Client: My target is a DUF4232 domain-containing protein from Streptomycetaceae: MAEHGGEGAGDGRADDLEITAKDGTIDGDPDGTVVVELKNRGGRSCAISGYAGVDLKTNAGSLSAKRTGEQAPSAIVKAGESTFFGINYPYNKSGGSGIRVTGVLVTPPNETKTVSLPWPGAATLPVTDGSGSPVKVGPIGSAGQGG

My starting design is a 63-residue minibinder: QSEFEREFMRQVRRLARRARRNESLFEFMLNRLLNLFLSRRRARRFRKYFARRAEEEYRRAAQ

The two are predicted to dock like this:
């Protein structure tokens, strides 16, 4: 956690952020997407940059999202405005019952507080061979670099 | 060309319906769509054109 005394824009805090999640899958994309909105409900601009911690709650335990590794832009979010990030996940295409997702935990960067949200994506994930998390989280403030 | 642009505009209309009046959500999702459709470097020079077409459609759908 980086702290600065009393200047204008400061780090965003979970208590000042309204966090919601929606399905954001684009037709033609082979994977699912959940878009998370971080709305500044505070009275001043705040700086939010980097990656949120993202964990899916499932019937098989917690599944942490792996960062995409894309460079995160610096984001200043004015009072009343929002920034966004995406969560990408594979669909269960195997024909089996898969792993059931019951919710998602979001921890903004530089915060210790975690927000629990309903999961708006597909109800199941494919069963994996344990070779790492198939769920990925993108940087805050960027849709991903297209070029 | 027209088939690619037609499919892109179909996706834009779907995004506009999902975003409704949330302009910043539309912008975020539009950038994801542009990245998906223009992933190769040759298409990147047309990004401004496609973004403009999408913005016009969004404003039309919001009226």
């Amino acid at each position: 956690m980086a702290e600065h005394g009393g200047e204008g824009a400061g780090d965003g805090r979970a208590d000042d952020l309204e966090i919601t999640a929606k399905d954001g899958t684009i037709d033609g994309d082979p994977d699912g997407t959940v878009v998370v909105e971080l709305k500044n409900r505070g009275g001043r601009s705040c700086a939010i940059s980097g990656y949120a911690g993202v964990d899916l709650k499932t019937n098989a335990g917690s599944l942490s999202a792996k960062r995409t590794g894309e460079q995160a832009p610096s984001a200043i979010v004015k009072a009343g405005e929002s920034t966004f990030f995406g969560i990408n996940y594979p669909y269960n295409k195997s024909g089996g019952s898969g792993i059931r997702v019951t919710g998602v935990l979001v921890t903004p960067p530089n915060e210790t507080k975690t927000v629990s949200l309903p999961w708006p994506g597909a109800a199941t994930l494919p069963v994996t061979d344990g070779s790492g998390s198939p769920v990925k989280v993108g940087p805050i403030g960027s849709a991903g670099q297209g070029g | 060309q027209s088939e690619f642009e037609r499919e892109f505009m179909r996706q834009v209309r779907r995004l506009a319906r999902r975003a409704r009046r949330n302009e910043s959500l539309f912008e975020f999702m539009l950038n994801r769509l542009l990245n998906l459709f223009l992933s190769r470097r040759r298409a990147r020079r047309f990004r401004k054109y496609f973004a403009r077409r999408a913005e016009e459609e969004y404003r039309r759908a919001a009226q």

Where do they meet?

Consultant: The site spans target strand residues, including V35, F84 and F85, and loops around G24 to D29 and S142 to G146. The binder's second helix makes most of the contacts, while its first reaches the target's T25 and D27. Every structure and binding outcome here is a prediction, never a measurement.

Client: With the starting design as the reference, what about mutating N to Y at position 22 and S to W at position 24?

Consultant: That is a large predicted loss. The binder's loop residue N22 grazes the target's E37, and S24, early in the second helix, rests against the target's F84. The mutant has no reliable placement, though two bulky rings may crowd this edge.

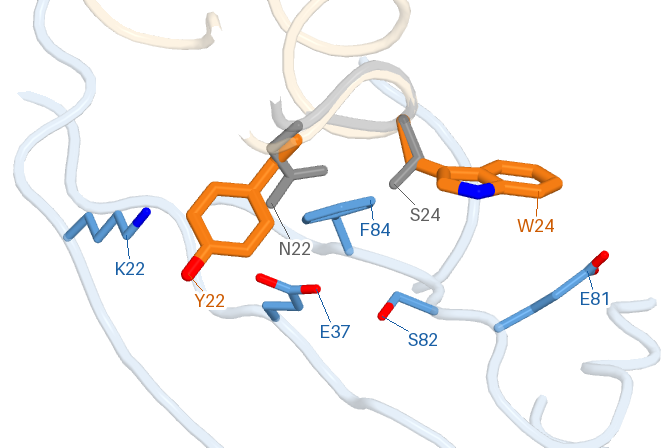
S to W at position 24 and N to Y at 22, overlaid on the reference pose near target E37 and F84, with old side chains gray, new ones orange and target residues blue. The close-ups each come from a single predicted structure, whose polar contacts are dashed; the text counts only contacts that most of the models share.

Client: And N to G at position 22, F to Y at 28 and L to N at 33?

Consultant: This mutant scores far below the reference, with no dependable docking. Binder F28 normally lies against the target's V35, F84 and F85, and binder L33 against its I26. Polar asparagine may suit I26 poorly, but the mutations cannot be separated.

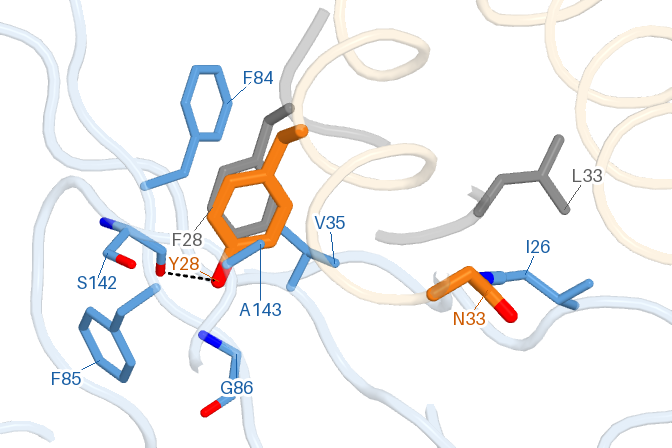
F to Y at position 28 and L to N at 33, with target I26, V35, F84 and F85.

Client: How about M to K at position 29, L to M at 36 and L to F at 38?

Consultant: It is predicted to bind much worse, and its position is uncertain. In the second helix, M29 covers the target's G24, I26 and V35, L36 meets its I26 and D29, and L38 has no steady contact. Lysine may bring charge too near nonpolar surface.

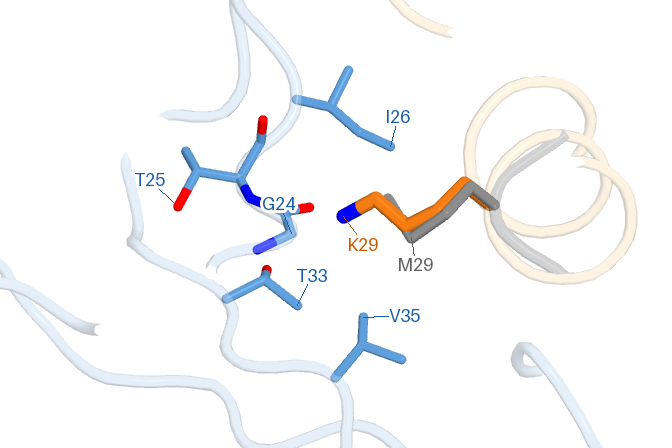
M to K at position 29, overlaid on the reference pose beside target G24, I26 and V35.

Client: What of R to L at position 32, L to E at 36 and L to M at 38?

Consultant: These are expected to hurt badly, and no clear arrangement emerges. Leucine cannot reproduce binder R32's hydrogen bond to the target's N88, and glutamate would put negative charge near the target's D29. Either could contribute.

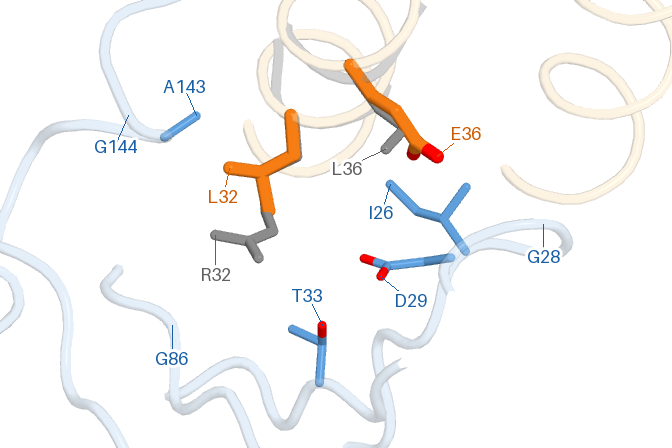
R to L at position 32 and L to E at 36, overlaid on the reference pose near target I26, D29 and A143.

Client: Suppose we change F to R at position 28, N to M at 35 and S to G at 39?

Consultant: The mutant heavily underperforms in silico, without settling on the target. It trades an aromatic ring for a charge on a hydrophobic patch and removes binder N35's hydrogen bond to the target's G144 backbone. Binder S39 has no steady contact, but glycine could loosen the helix.

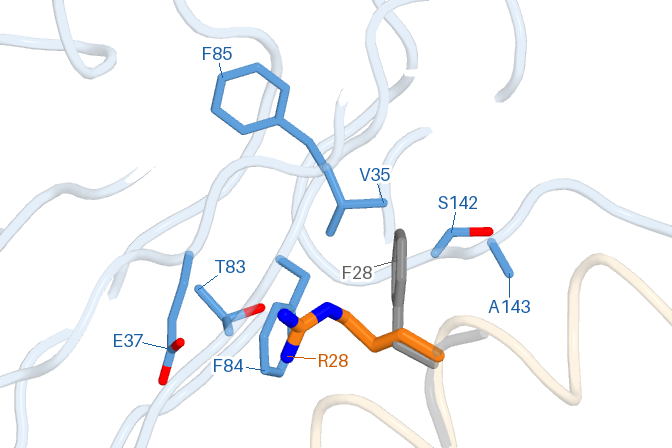
F to R at position 28, overlaid on the reference pose by target V35, F84 and F85.

Client: What happens with S to A at position 24 and F to Y at 28?

Consultant: That gives a predicted gain and becomes the reference. Binder A24 still meets the target's F84, and alanine favors helices. Y28 keeps the ring's contacts and adds hydrogen bonds to the target's G86 and S142 backbones, while binder N22 now bonds to target E37. The hydroxyl plausibly helps, though credit is shared, and the earlier tyrosine mutant probably suffers from its other mutations.

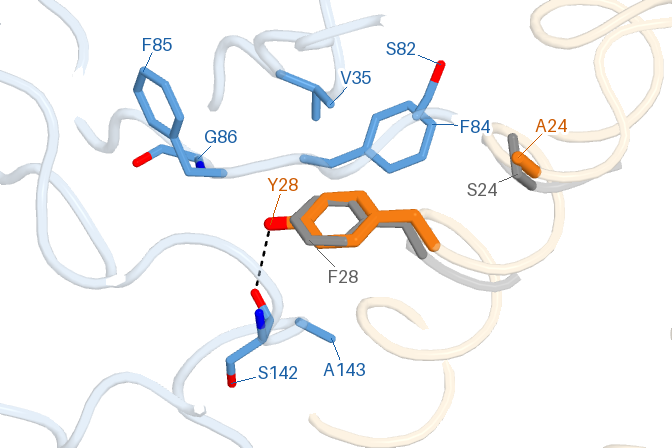
F to Y at position 28 and S to A at 24, with target V35, F84, G86 and S142.

Client: From there, R to K at position 18, M to Q at 29 and L to M at 36?

Consultant: This scores above the reference and replaces it. Where methionine merely touches the target's G24, Q29 hydrogen-bonds to its backbone. Binder R32 now does too, and also meets target I26. M36 retains leucine's contacts, while K18, in the first helix, gives up arginine's bond to target T25. Binder R14's salt bridge to target D27 and Y28's contact with target S142 disappear, so I infer that the bonds to G24 may outweigh those losses.

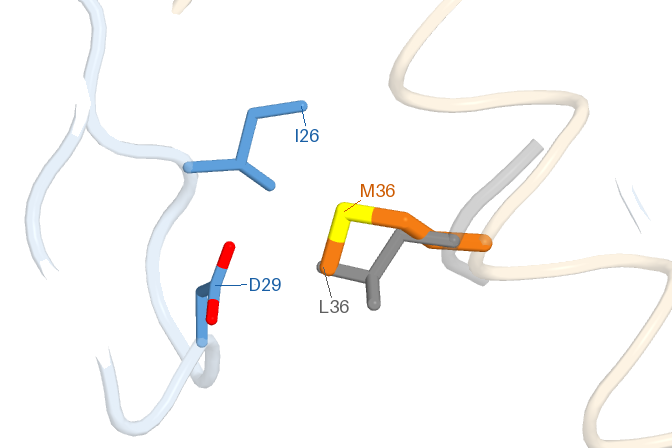
L to M at position 36, beside target I26 and D29.

Client: How do R to I at position 10, N to R at 22 and Q to R at 29 fare?

Consultant: They bring a steep predicted loss and leave the docking unresolved. Binder R10 has no steady contact, but N22 and Q29 bond to the target's E37 and G24. Long, charged arginines may not fit where those amides do.

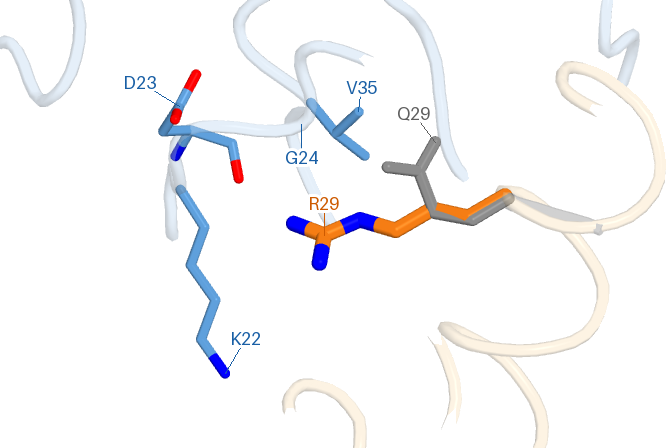
Q to R at position 29, overlaid on the reference pose near target K22, G24 and V35.

Client: And Q to I at position 11 with K to P at 48?

Consultant: The pair is predicted to bind better, so both enter the reference. In the first helix, I11 stays against the target's D27 but loses glutamine's backbone hydrogen bond, while binder R14 regains its salt bridge to D27. Position 48, in the third helix, has no steady contact before or after. The restored bridge may explain the gain, but neither mutation is isolated.

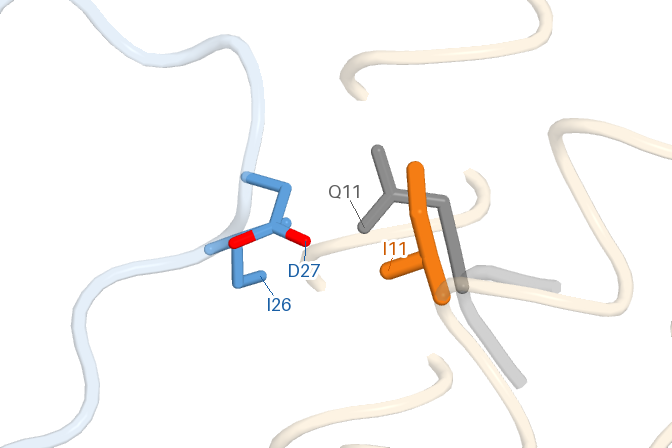
Q to I at position 11, with target I26 and D27.

Client: What about R to S at position 14, Y to R at 28 and L to F at 33?

Consultant: It falls far below the reference, with no trustworthy predicted placement. Serine cannot form the salt bridge to target D27, and arginine again removes the ring from the target's hydrophobic patch. Phenylalanine might also crowd target I26.

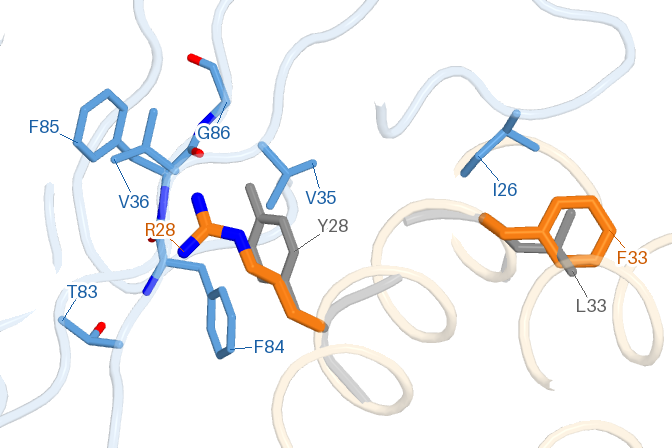
Y to R at position 28 and L to F at 33, overlaid on the reference pose near target I26, V35 and F84.

Client: Take N to P at position 22, Q to L at 29 and R to Q at 32.

Consultant: Together they are expected to hurt considerably. Binder P22 touches the target's F84 instead of bonding to its E37. L29 and Q32 only brush the target, losing both hydrogen bonds to its G24 and arginine's bond to its T33. New contacts elsewhere apparently cannot replace that network.

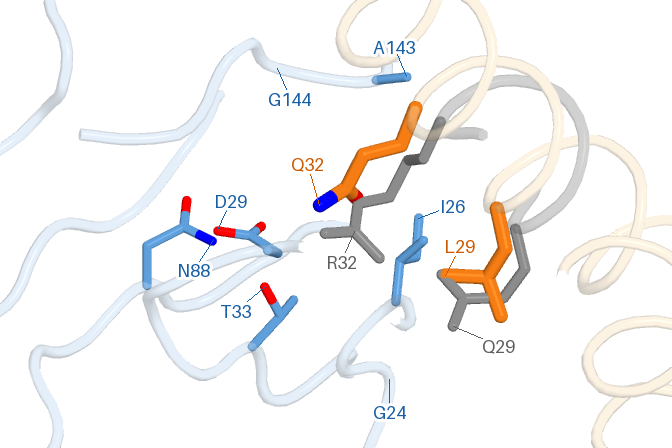
R to Q at position 32 and Q to L at 29, with target G24, I26, T33 and A143.

Client: What if we return I to Q at position 11 and change Q to E at 29?

Consultant: The predicted loss is large. Binder Q11 recovers its bond to the target's D27 backbone, but E29 loses the bond to target G24, and binder E7 sits near the like-charged D27. Since an earlier reference carries Q11, I suspect glutamate more: it resembles glutamine in shape but cannot donate a hydrogen bond to a backbone carbonyl.

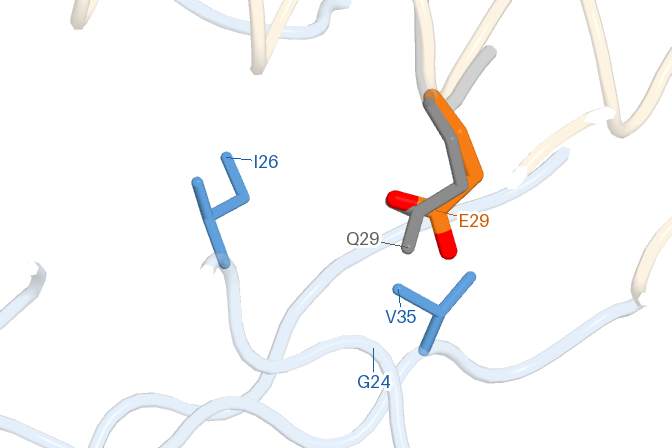
Q to E at position 29, near target G24, I26 and V35.

Client: And Q to I at position 29, S to V at 39 and R to I at 44?

Consultant: This underperforms in silico by a wide margin. Binder I29 nestles against the target's I26 and V35, but the bonds to its G24 vanish, with binder R32 pairing with target D29 instead. Position 39 remains out of contact, and loop position 44 loses a faint touch on target G146. Hydrophobic contact seems a poor substitute for those bonds.

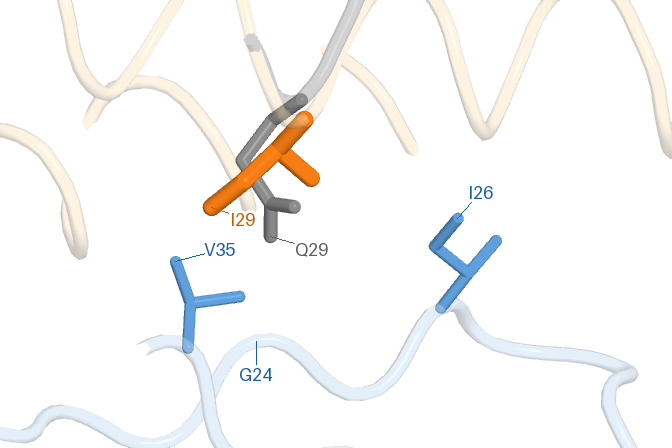
Q to I at position 29, with target G24, I26 and V35.

Client: How about L to F at position 25 and S to R at 39?

Consultant: It scores level with the reference, which stays. In the second helix, F25 keeps leucine's contact with the target's F84 and adds its K22 and V35, while R39 reaches target Q145. The extra contacts bring no evident benefit.

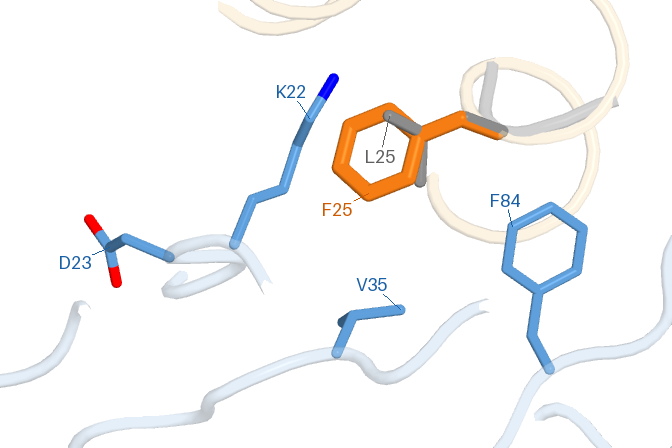
L to F at position 25, among target K22, V35 and F84.

Client: What about L to I at position 25, N to Y at 35 and S to K at 39?

Consultant: That mutant is predicted to bind far worse. Binder I25 meets the target's V35 and F84, but Y35 loses asparagine's bond to target G144, and K39 finds no steady partner. The binder shifts, separating its N22, Y28 and R32 from their contacts with target E37, F84 and G24, respectively. That disruption probably matters, whichever mutation causes it.

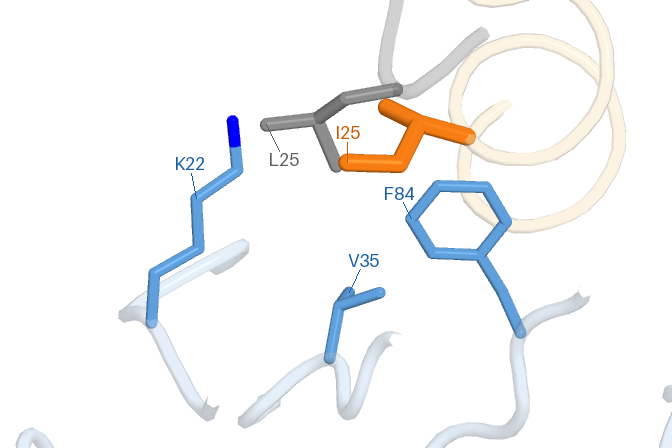
L to I at position 25, with target K22, V35 and F84.

Client: And R to Y at position 14, R to T at 32 and N to Y at 35?

Consultant: They produce a severe predicted loss, with no convincing bound arrangement. The replaced side chains bridge to the target's D27 and hydrogen-bond to its G24, T33 and G144. Removing all that at once is a likely explanation.

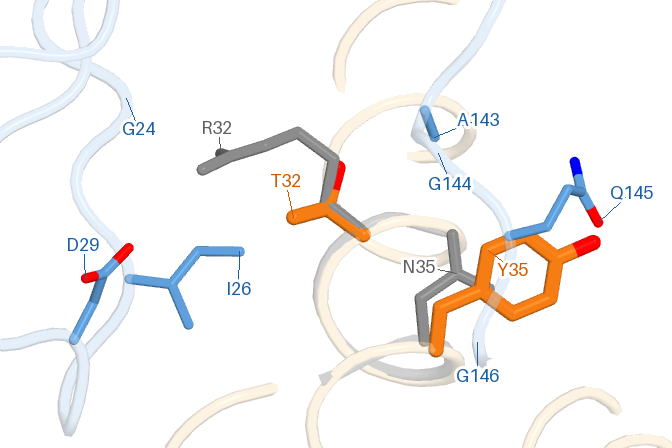
R to T at position 32 and N to Y at 35, overlaid on the reference pose near target G24, A143 and G144.

Client: What of L to F at position 25 with N to Q at 31?

Consultant: The prediction is essentially unchanged, and so is the reference. Binder F25 again adds the target's K22 and V35, while Q31, in the second helix, skims target A143 just as asparagine does. Both positions appear to have some latitude.

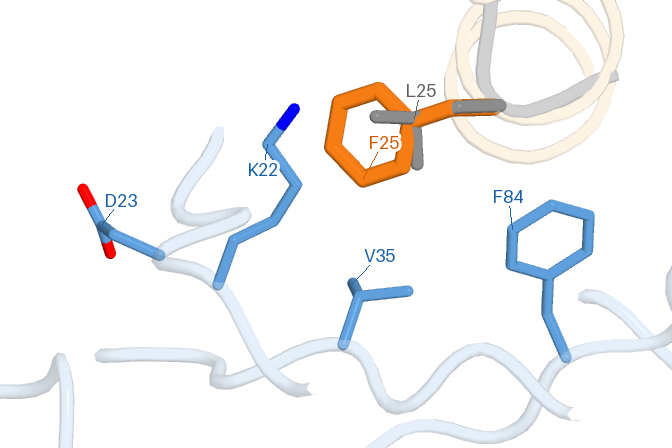
L to F at position 25, beside target K22, D23, V35 and F84.

Client: Which design comes out best overall?

Consultant: The reference carrying I11, K18, A24, Y28, Q29, M36 and P48. It scores far above the start, with a confidently predicted interface: QSEFEREFMRIVRRLARKARRNEALFEYQLNRLLNMFLSRRRARRFRPYFARRAEEEYRRAAQ

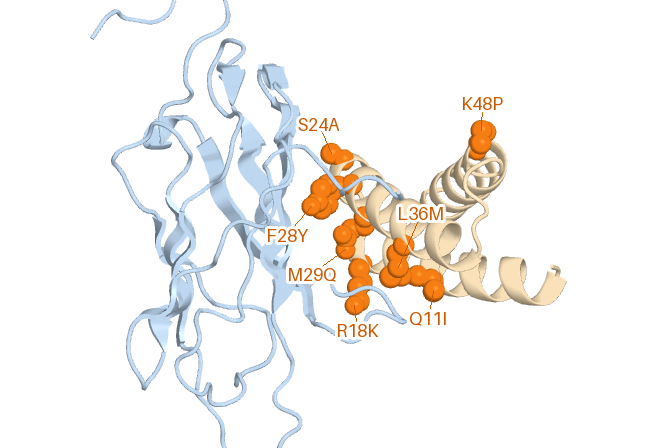
The final complex, with the target pale blue, the binder pale orange and side chains that differ from the start as orange spheres.

Client: So what does this target want from a binder?

Consultant: The predictions favor an aromatic residue at binder position 28, with tyrosine covering the target's V35, F84 and F85 and bonding to its G86 backbone. They favor hydrogen-bond donors around it: Q29 and R32 for the target's G24, N35 for its G144 and N22 for its E37. Nonpolar L33 and M36 cover target I26, while small A24 and leucine or phenylalanine at 25 meet target F84. On the first helix, I11 lies against target D27, and positively charged R14 and K18 pair with target D27 and D23.

They disfavor arginine at 28, charged or branched nonpolar residues at 29, shorter side chains at 32 and tyrosine at 35. Those warnings are inferences, since each comes from mutants with several mutations.